Q: What are the two sequences?

A: The target is a colicin E3/pyocin S6 family cytotoxin from Paraburkholderia, possibly just one domain: MATLNAGGNGGDGRQTNPSKADSPVWQGLNNAGKGIKTDGQLFYEWDYTHSDIEVYNKRGEHLGSMDPVTGQIYKPAVRGRTLNR

The starting binder is a nanobody: QVQLVESGGGLVQAGGSLRLSCAASGSEVSSYLPGWYRQAPGKQRELVAAILPSGTIVYADSVKGRFTISRDNAKNTVYLQMNSLKPGDTAVYYCNLNKLSDRGTENYWGQGTQVTVSS

In silico complex, binder last:
């Protein structure tokens, strides 16, 4: 049976729209200033509009969106979107 | 297609240890972001551990310091080492492989393996 993403049913393929405080993924990342988080190689920005995590490389290029409850990548990169830091 | 088979679950006394395995076939685990999730009866499936795109690992707060996710690309297998088990860890544990491509996302789930921790 093709499975639904257990965390991905929240209106755009995700389970829920949590706050940052309720995101185990976000809470597990390190602060990088200006409300940006990092794991030492990539950068993460909370998207208040969609309640998800935007993922960027070191050059600030968007790589996709991450489900903040599951840590799964669920939306592709948006061409031209960049991280300002 | 990618198939995932979890093993290593069972009954264990509180304070004990188990190692879960997730054997993949049909593709290489190195091409995916692996994760472990669990679901107790009447509850939603929750994150246990996941490897982020950079290779950095995120754990649920309730398991930090006790559980370790790892993978062995040569064996095409993802592991979850569970130490200092508590009755609250009782759940069905699921392995997931996740990948983003230009055509959308790929998600593969195993059938799950039961872990029961007795007091």
């Amino acid at each position: 049976m093709a499975t639904l993403n257990a965390g991905g049913n929240g209106g755009d393929g995700r389970q829920t729209n949590p706050s940052k405080a309720d995101s185990p993924v976000w809470q597990g990342l390190n602060n990088a200033g200006k409300g940006i988080k990092t794991d030492g190689q990539l950068f993460y920005e909370w998207d208040y509009t969609h309640s998800d995590i935007e993922v960027y490389n070191k050059r600030g290029e968007h790589l996709g969106s991450m489900d903040p409850v599951t840590g799964q990548i669920y939306k592709p990169a948006v061409r031209g979107r960049t991280l300002n830091r | 297609q990618v198939q995932l088979v979890e093993s290593g679950g069972g009954l264990v006394q509180a304070g004990g240890s188990l190692r879960l395995s997730c054997a993949a076939s049909g593709s290489e685990v190195s091409s995916y972001l692996p994760g472990w999730y669990r679901q107790a009866p009447g509850k939603q499936r929750e994150l246990v551990a996941a490897i982020l795109p950079s290779g950095t690992i995120v754990y649920a707060d309730s398991v930090k310091g006790r559980f370790t996710i790892s993978r062995d690309n040569a064996k095409n297998t993802v592991y979850l080492q569970m130490n200092s088990l508590k009755p609250g860890d009782t759940a069905v544990y699921y392995c997931n492989l996740n990948k983003l491509s230009d055509r959308g996302t790929e998600n593969y789930w195993g059938q799950g393996t039961q872990v029961t921790v007795s007091s």

Q: Where do they meet?

A: The binder's CDR2 lies against target D39, Q41, L42 and M66, its CDR3 along target Q72 to P76, and its framework against target P24 and T70. Numbering is sequential along each chain, without an antibody scheme. All structures, gains, losses and ties here are computational estimates, not measurements. Each candidate is compared with the template, the best design so far.

Q: Take L52E+S54W+V58W+L100Q. Binder L52 packs on target M66, S54 hydrogen-bonds to D39, V58 grazes P24, and L100 rests on I73, K75 and P76. Tighter or looser?

A: Looser, by prediction, with no reliable pose. Making two greasy contacts polar while adding two bulky rings may be too much.

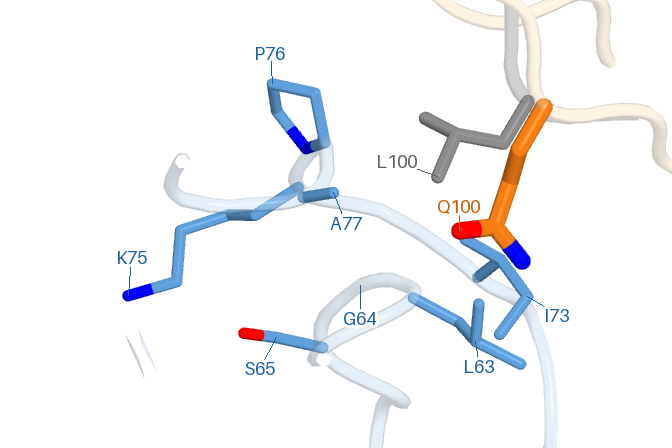
L100Q on the earlier pose, with the old side chain gray, the new orange, and target residues including I73, K75 and P76 blue. Throughout, dashed lines are the polar contacts of just the one model drawn; the text counts only contacts that most of the models share.

Q: S54Y+N98D+L100V revisits 54 and 100 and replaces N98, which bonds to target I73's backbone. Up, down or flat?

A: Predicted binding goes down, and the pose is uncertain. Aspartate lacks asparagine's side-chain hydrogen-bond donor, which might contribute.

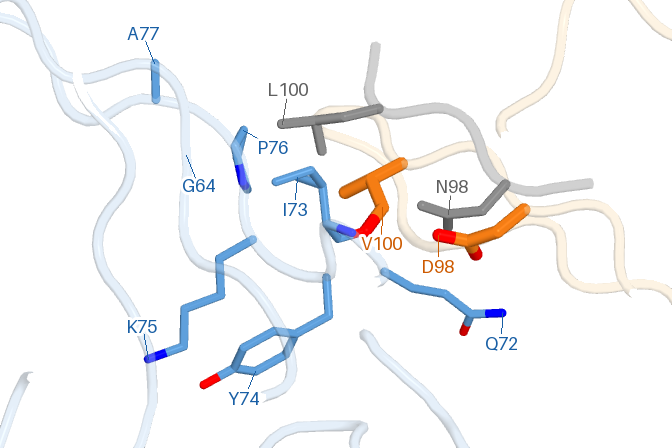
L100V and N98D near target Q72, I73 and K75.

Q: L52F+T105D alters the contacts with target M66 and Y74, respectively. True or false: binding weakens?

A: True, in the prediction. With no dependable pose, neither substitution can be singled out.

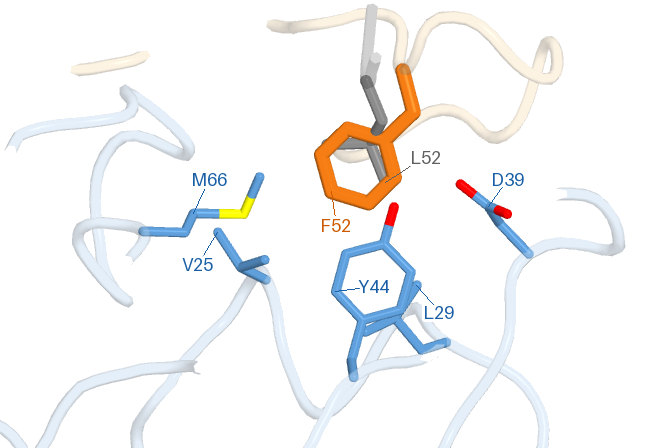
L52F near target V25, L29, Y44 and M66.

Q: S54G+N98Q+L100I removes the hydroxyl bonded to target D39 and changes both CDR3 residues touching target I73. Tighter or looser?

A: Much tighter, as modelled, so this becomes the template. The pose shifts: Q98 bonds to the backbones of target G71 and I73, I100 packs on L63 and I73, and binder Y37 gains a bond to Q72. Glutamine's reach and glycine's small size plausibly allow closer seating.

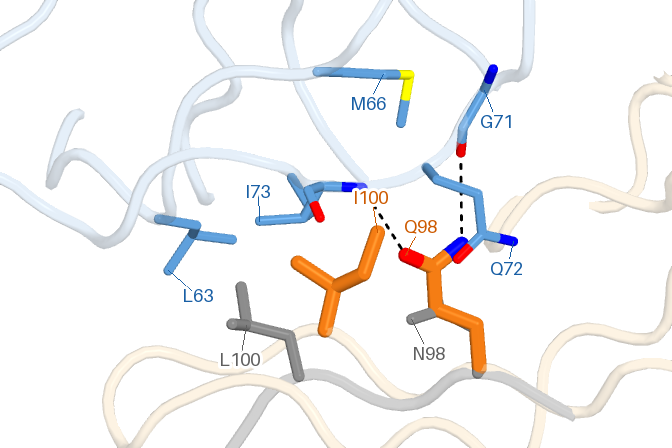
L100I and N98Q by target L63, G71 and I73, with the old binder laid onto the new pose.

Q: In G54H+T56K, G54 only skims target D39 to Q41, while T56 packs on D39. Which way does binding go?

A: Flat, computationally, so the template stays. In a shifted pose, H54 bonds to the backbones of target P24 and V25, but K56 finds no steady partner and binder Y37 loses its hydrogen bonds. The changes may cancel.

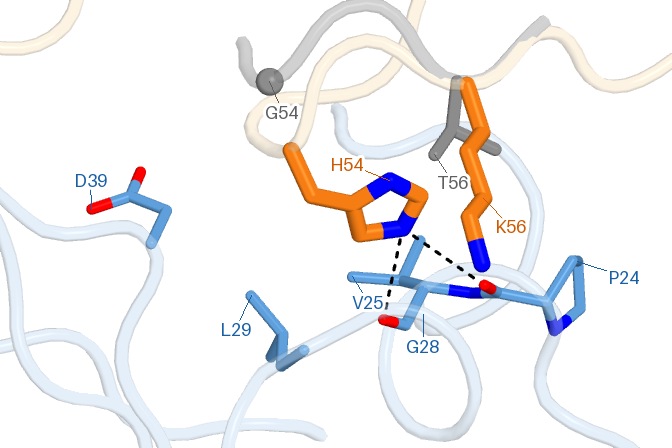
G54H and T56K near target P24, V25 and D39, with the old binder laid onto the new pose.

Q: Consider E28S+L52F+D102P+R103G. Binder E28 and R103 have no steady contacts, L52 now touches target L29 and D39, and D102 sits near target E61. True or false: binding weakens?

A: False, it is predicted to strengthen, and all four carry forward. F52 spreads across target V25, L29, D39, Y44 and M66, P102 packs on L63, and binder T56 gains bonds to N30 and D39. Filling a largely hydrophobic patch and removing charge repulsion probably both help. L52F's earlier showing may reflect T105D or the different template.

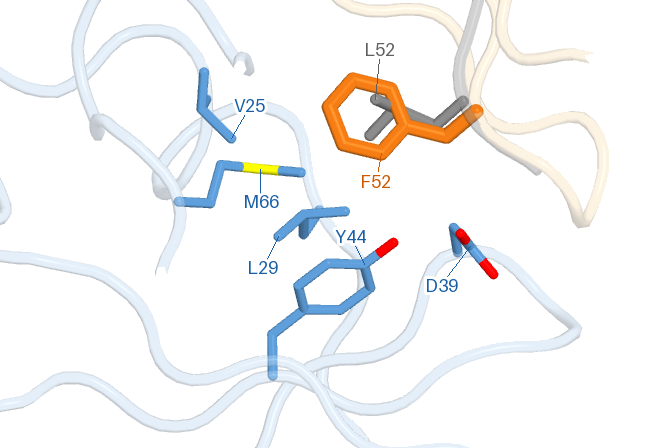
L52F among target V25, L29, D39, Y44 and M66.

Q: F52Y+Y59F+P102L+T105A changes that ring, Y59 at the fringe of target P24, P102 on L63, and T105, now on I73. Tighter or looser?

A: Far looser, by prediction. Y52 keeps only target D39 and M66, while L102 and A105 still make contact. The added hydroxyl may suit the patch poorly.

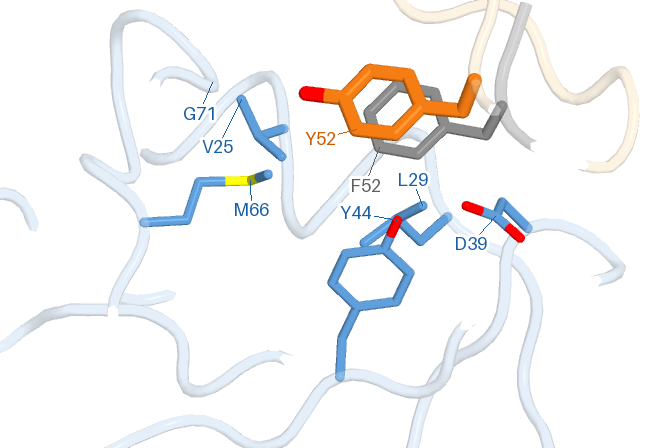
F52Y near target V25, D39, Y44 and M66.

Q: S31D+P34T changes two CDR1 residues without steady target contacts. Up, down or flat?

A: Up, in the computation, making this the template. Neither new residue engages the target, though binder W109 now packs on target Q72. The contacts don't clearly explain the gain; altered loop shape is one possibility.

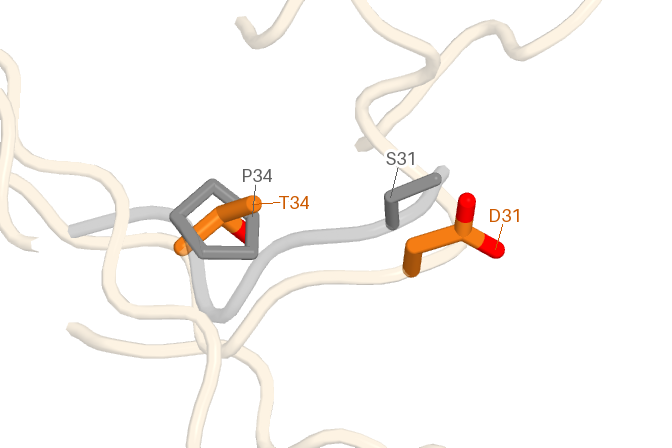
S31D and P34T, with no target residue close enough to draw.

Q: G54E+P102I replaces the glycine skimming target D39 and the proline on target L63. True or false: binding weakens?

A: True, and the predicted loss is large. The pose moves, E54 bonds to target N57 but nears E61, I102 loses contact, and F52 leaves much of its patch. An acid beside an acidic surface is a likely liability.

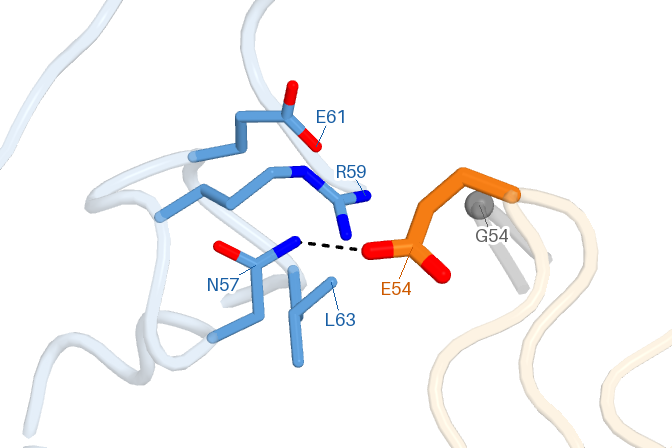
G54E near target N57 and E61, with the old binder laid onto the new pose.

Q: F52Y+G55T+Y59N changes the ring again, with residues brushing target D39 and P24. Tighter or looser?

A: Much looser, as modelled. Y52 bonds to target V25's backbone but loses M66, and binder T56 loses its bonds to D39. Either tyrosine or the loss of glycine's flexibility could disturb CDR2.

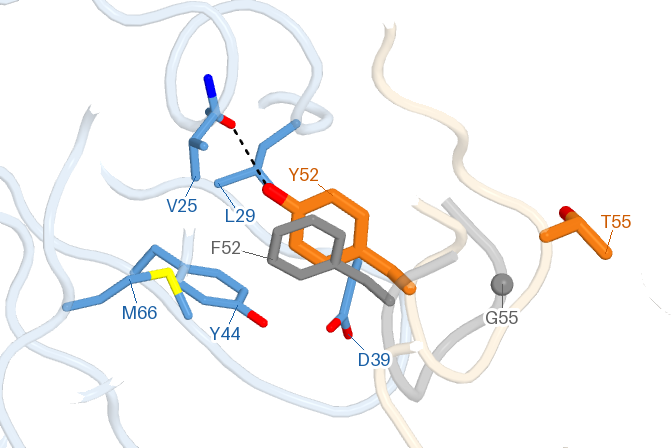
F52Y and G55T near target V25, D39 and M66.

Q: In T34L+F52N+T105V+E106R, F52 fills its patch, T105 touches target I73, and the others lack steady contacts. Where does binding go?

A: Sharply down, by prediction. V105 keeps I73, but N52 holds nothing, the pose shifts, and binder Y37 leaves target T70. Asparagine is probably too small and polar to replace the ring.

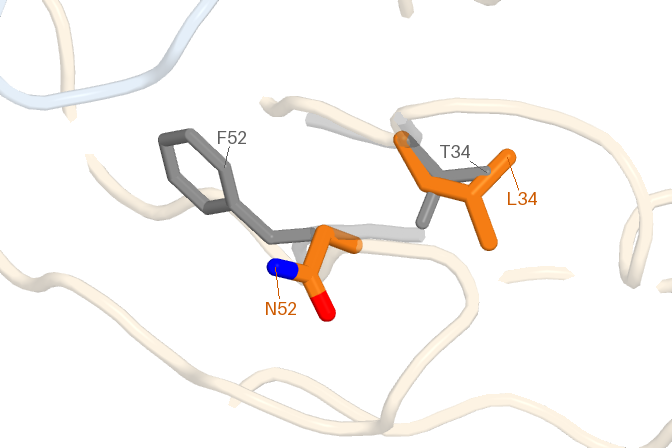
F52N and T34L, with the old binder laid onto the new pose and no target residue within drawing range.

Q: G54H+N96L+S101H replaces the glycine near target D39, an amide bonded to Q72 and a serine grazing L63. True or false: binding weakens?

A: True, greatly so in the model. The pose shifts, H54 packs on target D39 and G40, and binder T56 loses its D39 bonds. L96 touches target Q72 but cannot hydrogen-bond to it, and binder Y37's bond there goes too. Since G54H appeared in a neutral candidate, N96L is a suspect, though the template differs.

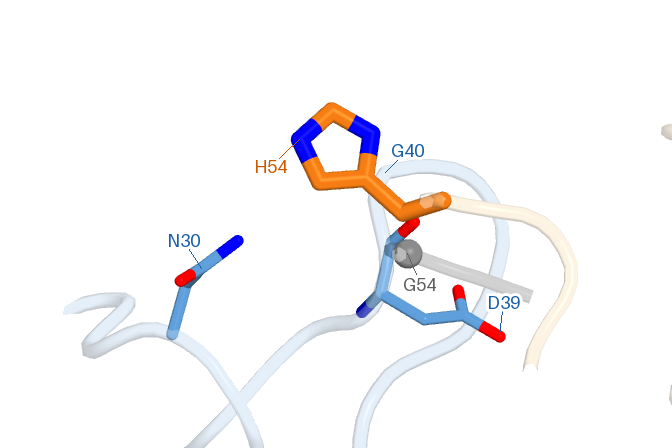
G54H near target N30, D39 and G40, with the old binder laid onto the new pose.

Q: F52R+S101G+G103S+T105V changes the ring, the serine near target L63, a contact-free glycine and the threonine on target I73. Tighter or looser?

A: Far looser, computationally. In a shifted pose, R52 touches target D39 and bonds to Y44 but abandons V25, L29 and M66. A polar bond seems poor compensation for that packing.

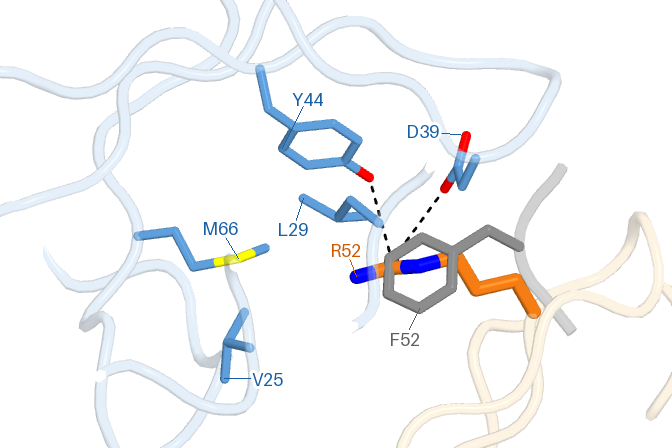
F52R near target D39, Y44 and M66.

Q: In P53Y+S101I, P53 lightly touches target D39, Q41, L42 and Y44, and S101 grazes L63. Up, down or flat?

A: Predicted binding is flat, and the template stands. Y53 packs on target L42 and its backbone bonds to D39, while I101 has no steady partner. Binder V58 and P102 lose packing, perhaps offsetting the gains.

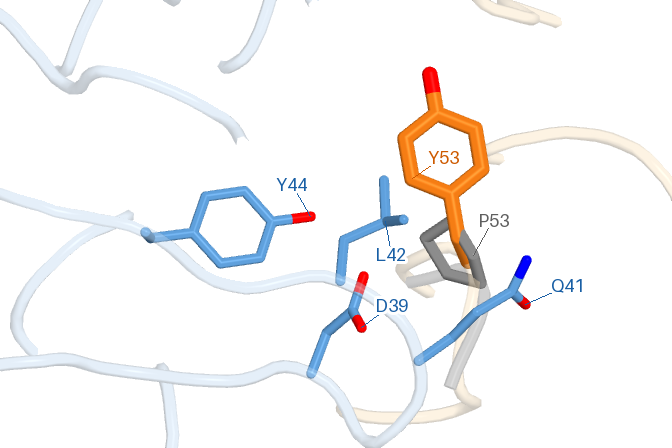
P53Y near target D39, Q41, L42 and Y44.

Q: L33D+P53A+S101R+P102A changes those two light contacts, L33 at the edge of target M66 and G71, and P102 on L63. True or false: binding weakens?

A: True, as predicted. D33 sits near target D39, A102 only brushes L63, and A53 and R101 add little. Repulsion and thinner packing are plausible causes.

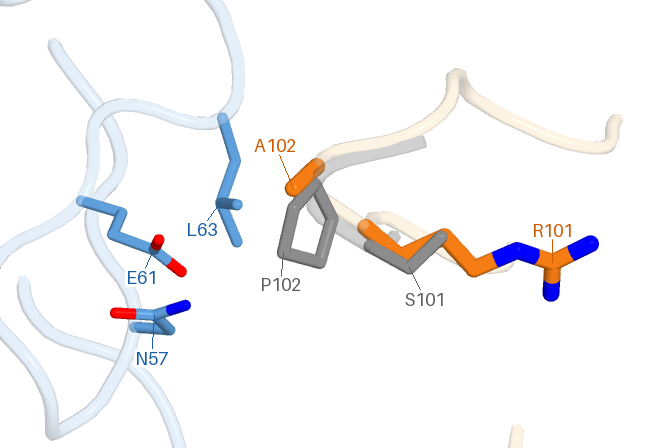
P102A and S101R near target N57, E61 and L63.

Q: F52L+G54E restores leucine on the hydrophobic patch and replaces the glycine beside target D39. Tighter or looser?

A: Much looser, by prediction, with no trustworthy pose. Reduced packing and a nearby like charge could both contribute.

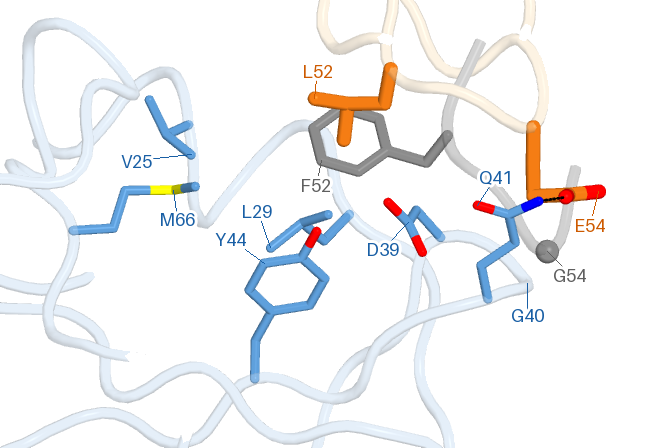
F52L and G54E near target L29, D39, Y44 and M66.

Q: F52N+P102A+T105V changes the ring and the residues on target L63 and I73. Up, down or flat?

A: Far down, in the model. A102's backbone bonds to target N57 and V105 keeps I73, but N52 again holds nothing, and the shifted binder loses Y37's contact with target T70. The missing ring is the likeliest cause.

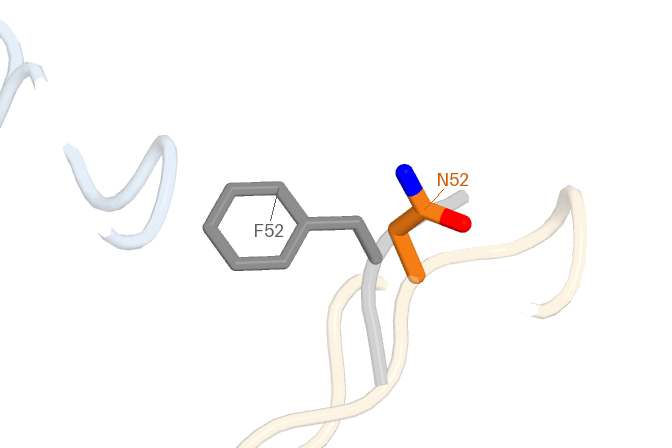
F52N, with the old binder laid onto the new pose and no target residue near enough to show.

Q: Which design is best overall?

A: The one carrying E28S+S31D+P34T+L52F+S54G+N98Q+L100I+D102P+R103G, with a confidently modelled interface and predicted binding far above the start: QVQLVESGGGLVQAGGSLRLSCAASGSSVSDYLTGWYRQAPGKQRELVAAIFPGGTIVYADSVKGRFTISRDNAKNTVYLQMNSLKPGDTAVYYCNLQKISPGGTENYWGQGTQVTVSS

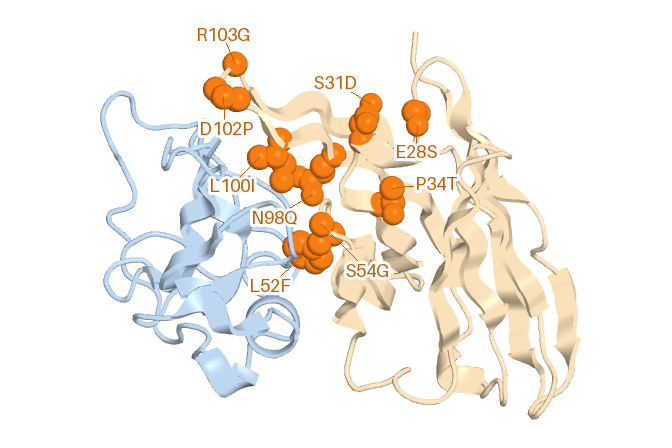
The final complex, target pale blue and binder pale orange, with side chains that differ from the start as orange spheres.

Q: What does this target want from a binder?

A: The predictions favor phenylalanine at binder 52, covering target V25, L29, Y44 and M66, with small G54 nearby, T56 bonding to N30 and D39, and V58 on the P24 helix. They favor neutral hydrogen-bonding side chains at binder Y37, N96, Q98 and N107, along target T70 to I73, and nonpolar I100 and P102 against target L63 and I73.

They disfavor smaller or more polar replacements for F52, even tyrosine, and acids at binder 33, 54 or 102 near target D39 or E61. Because substitutions always come in groups here, each single-position preference remains an inference.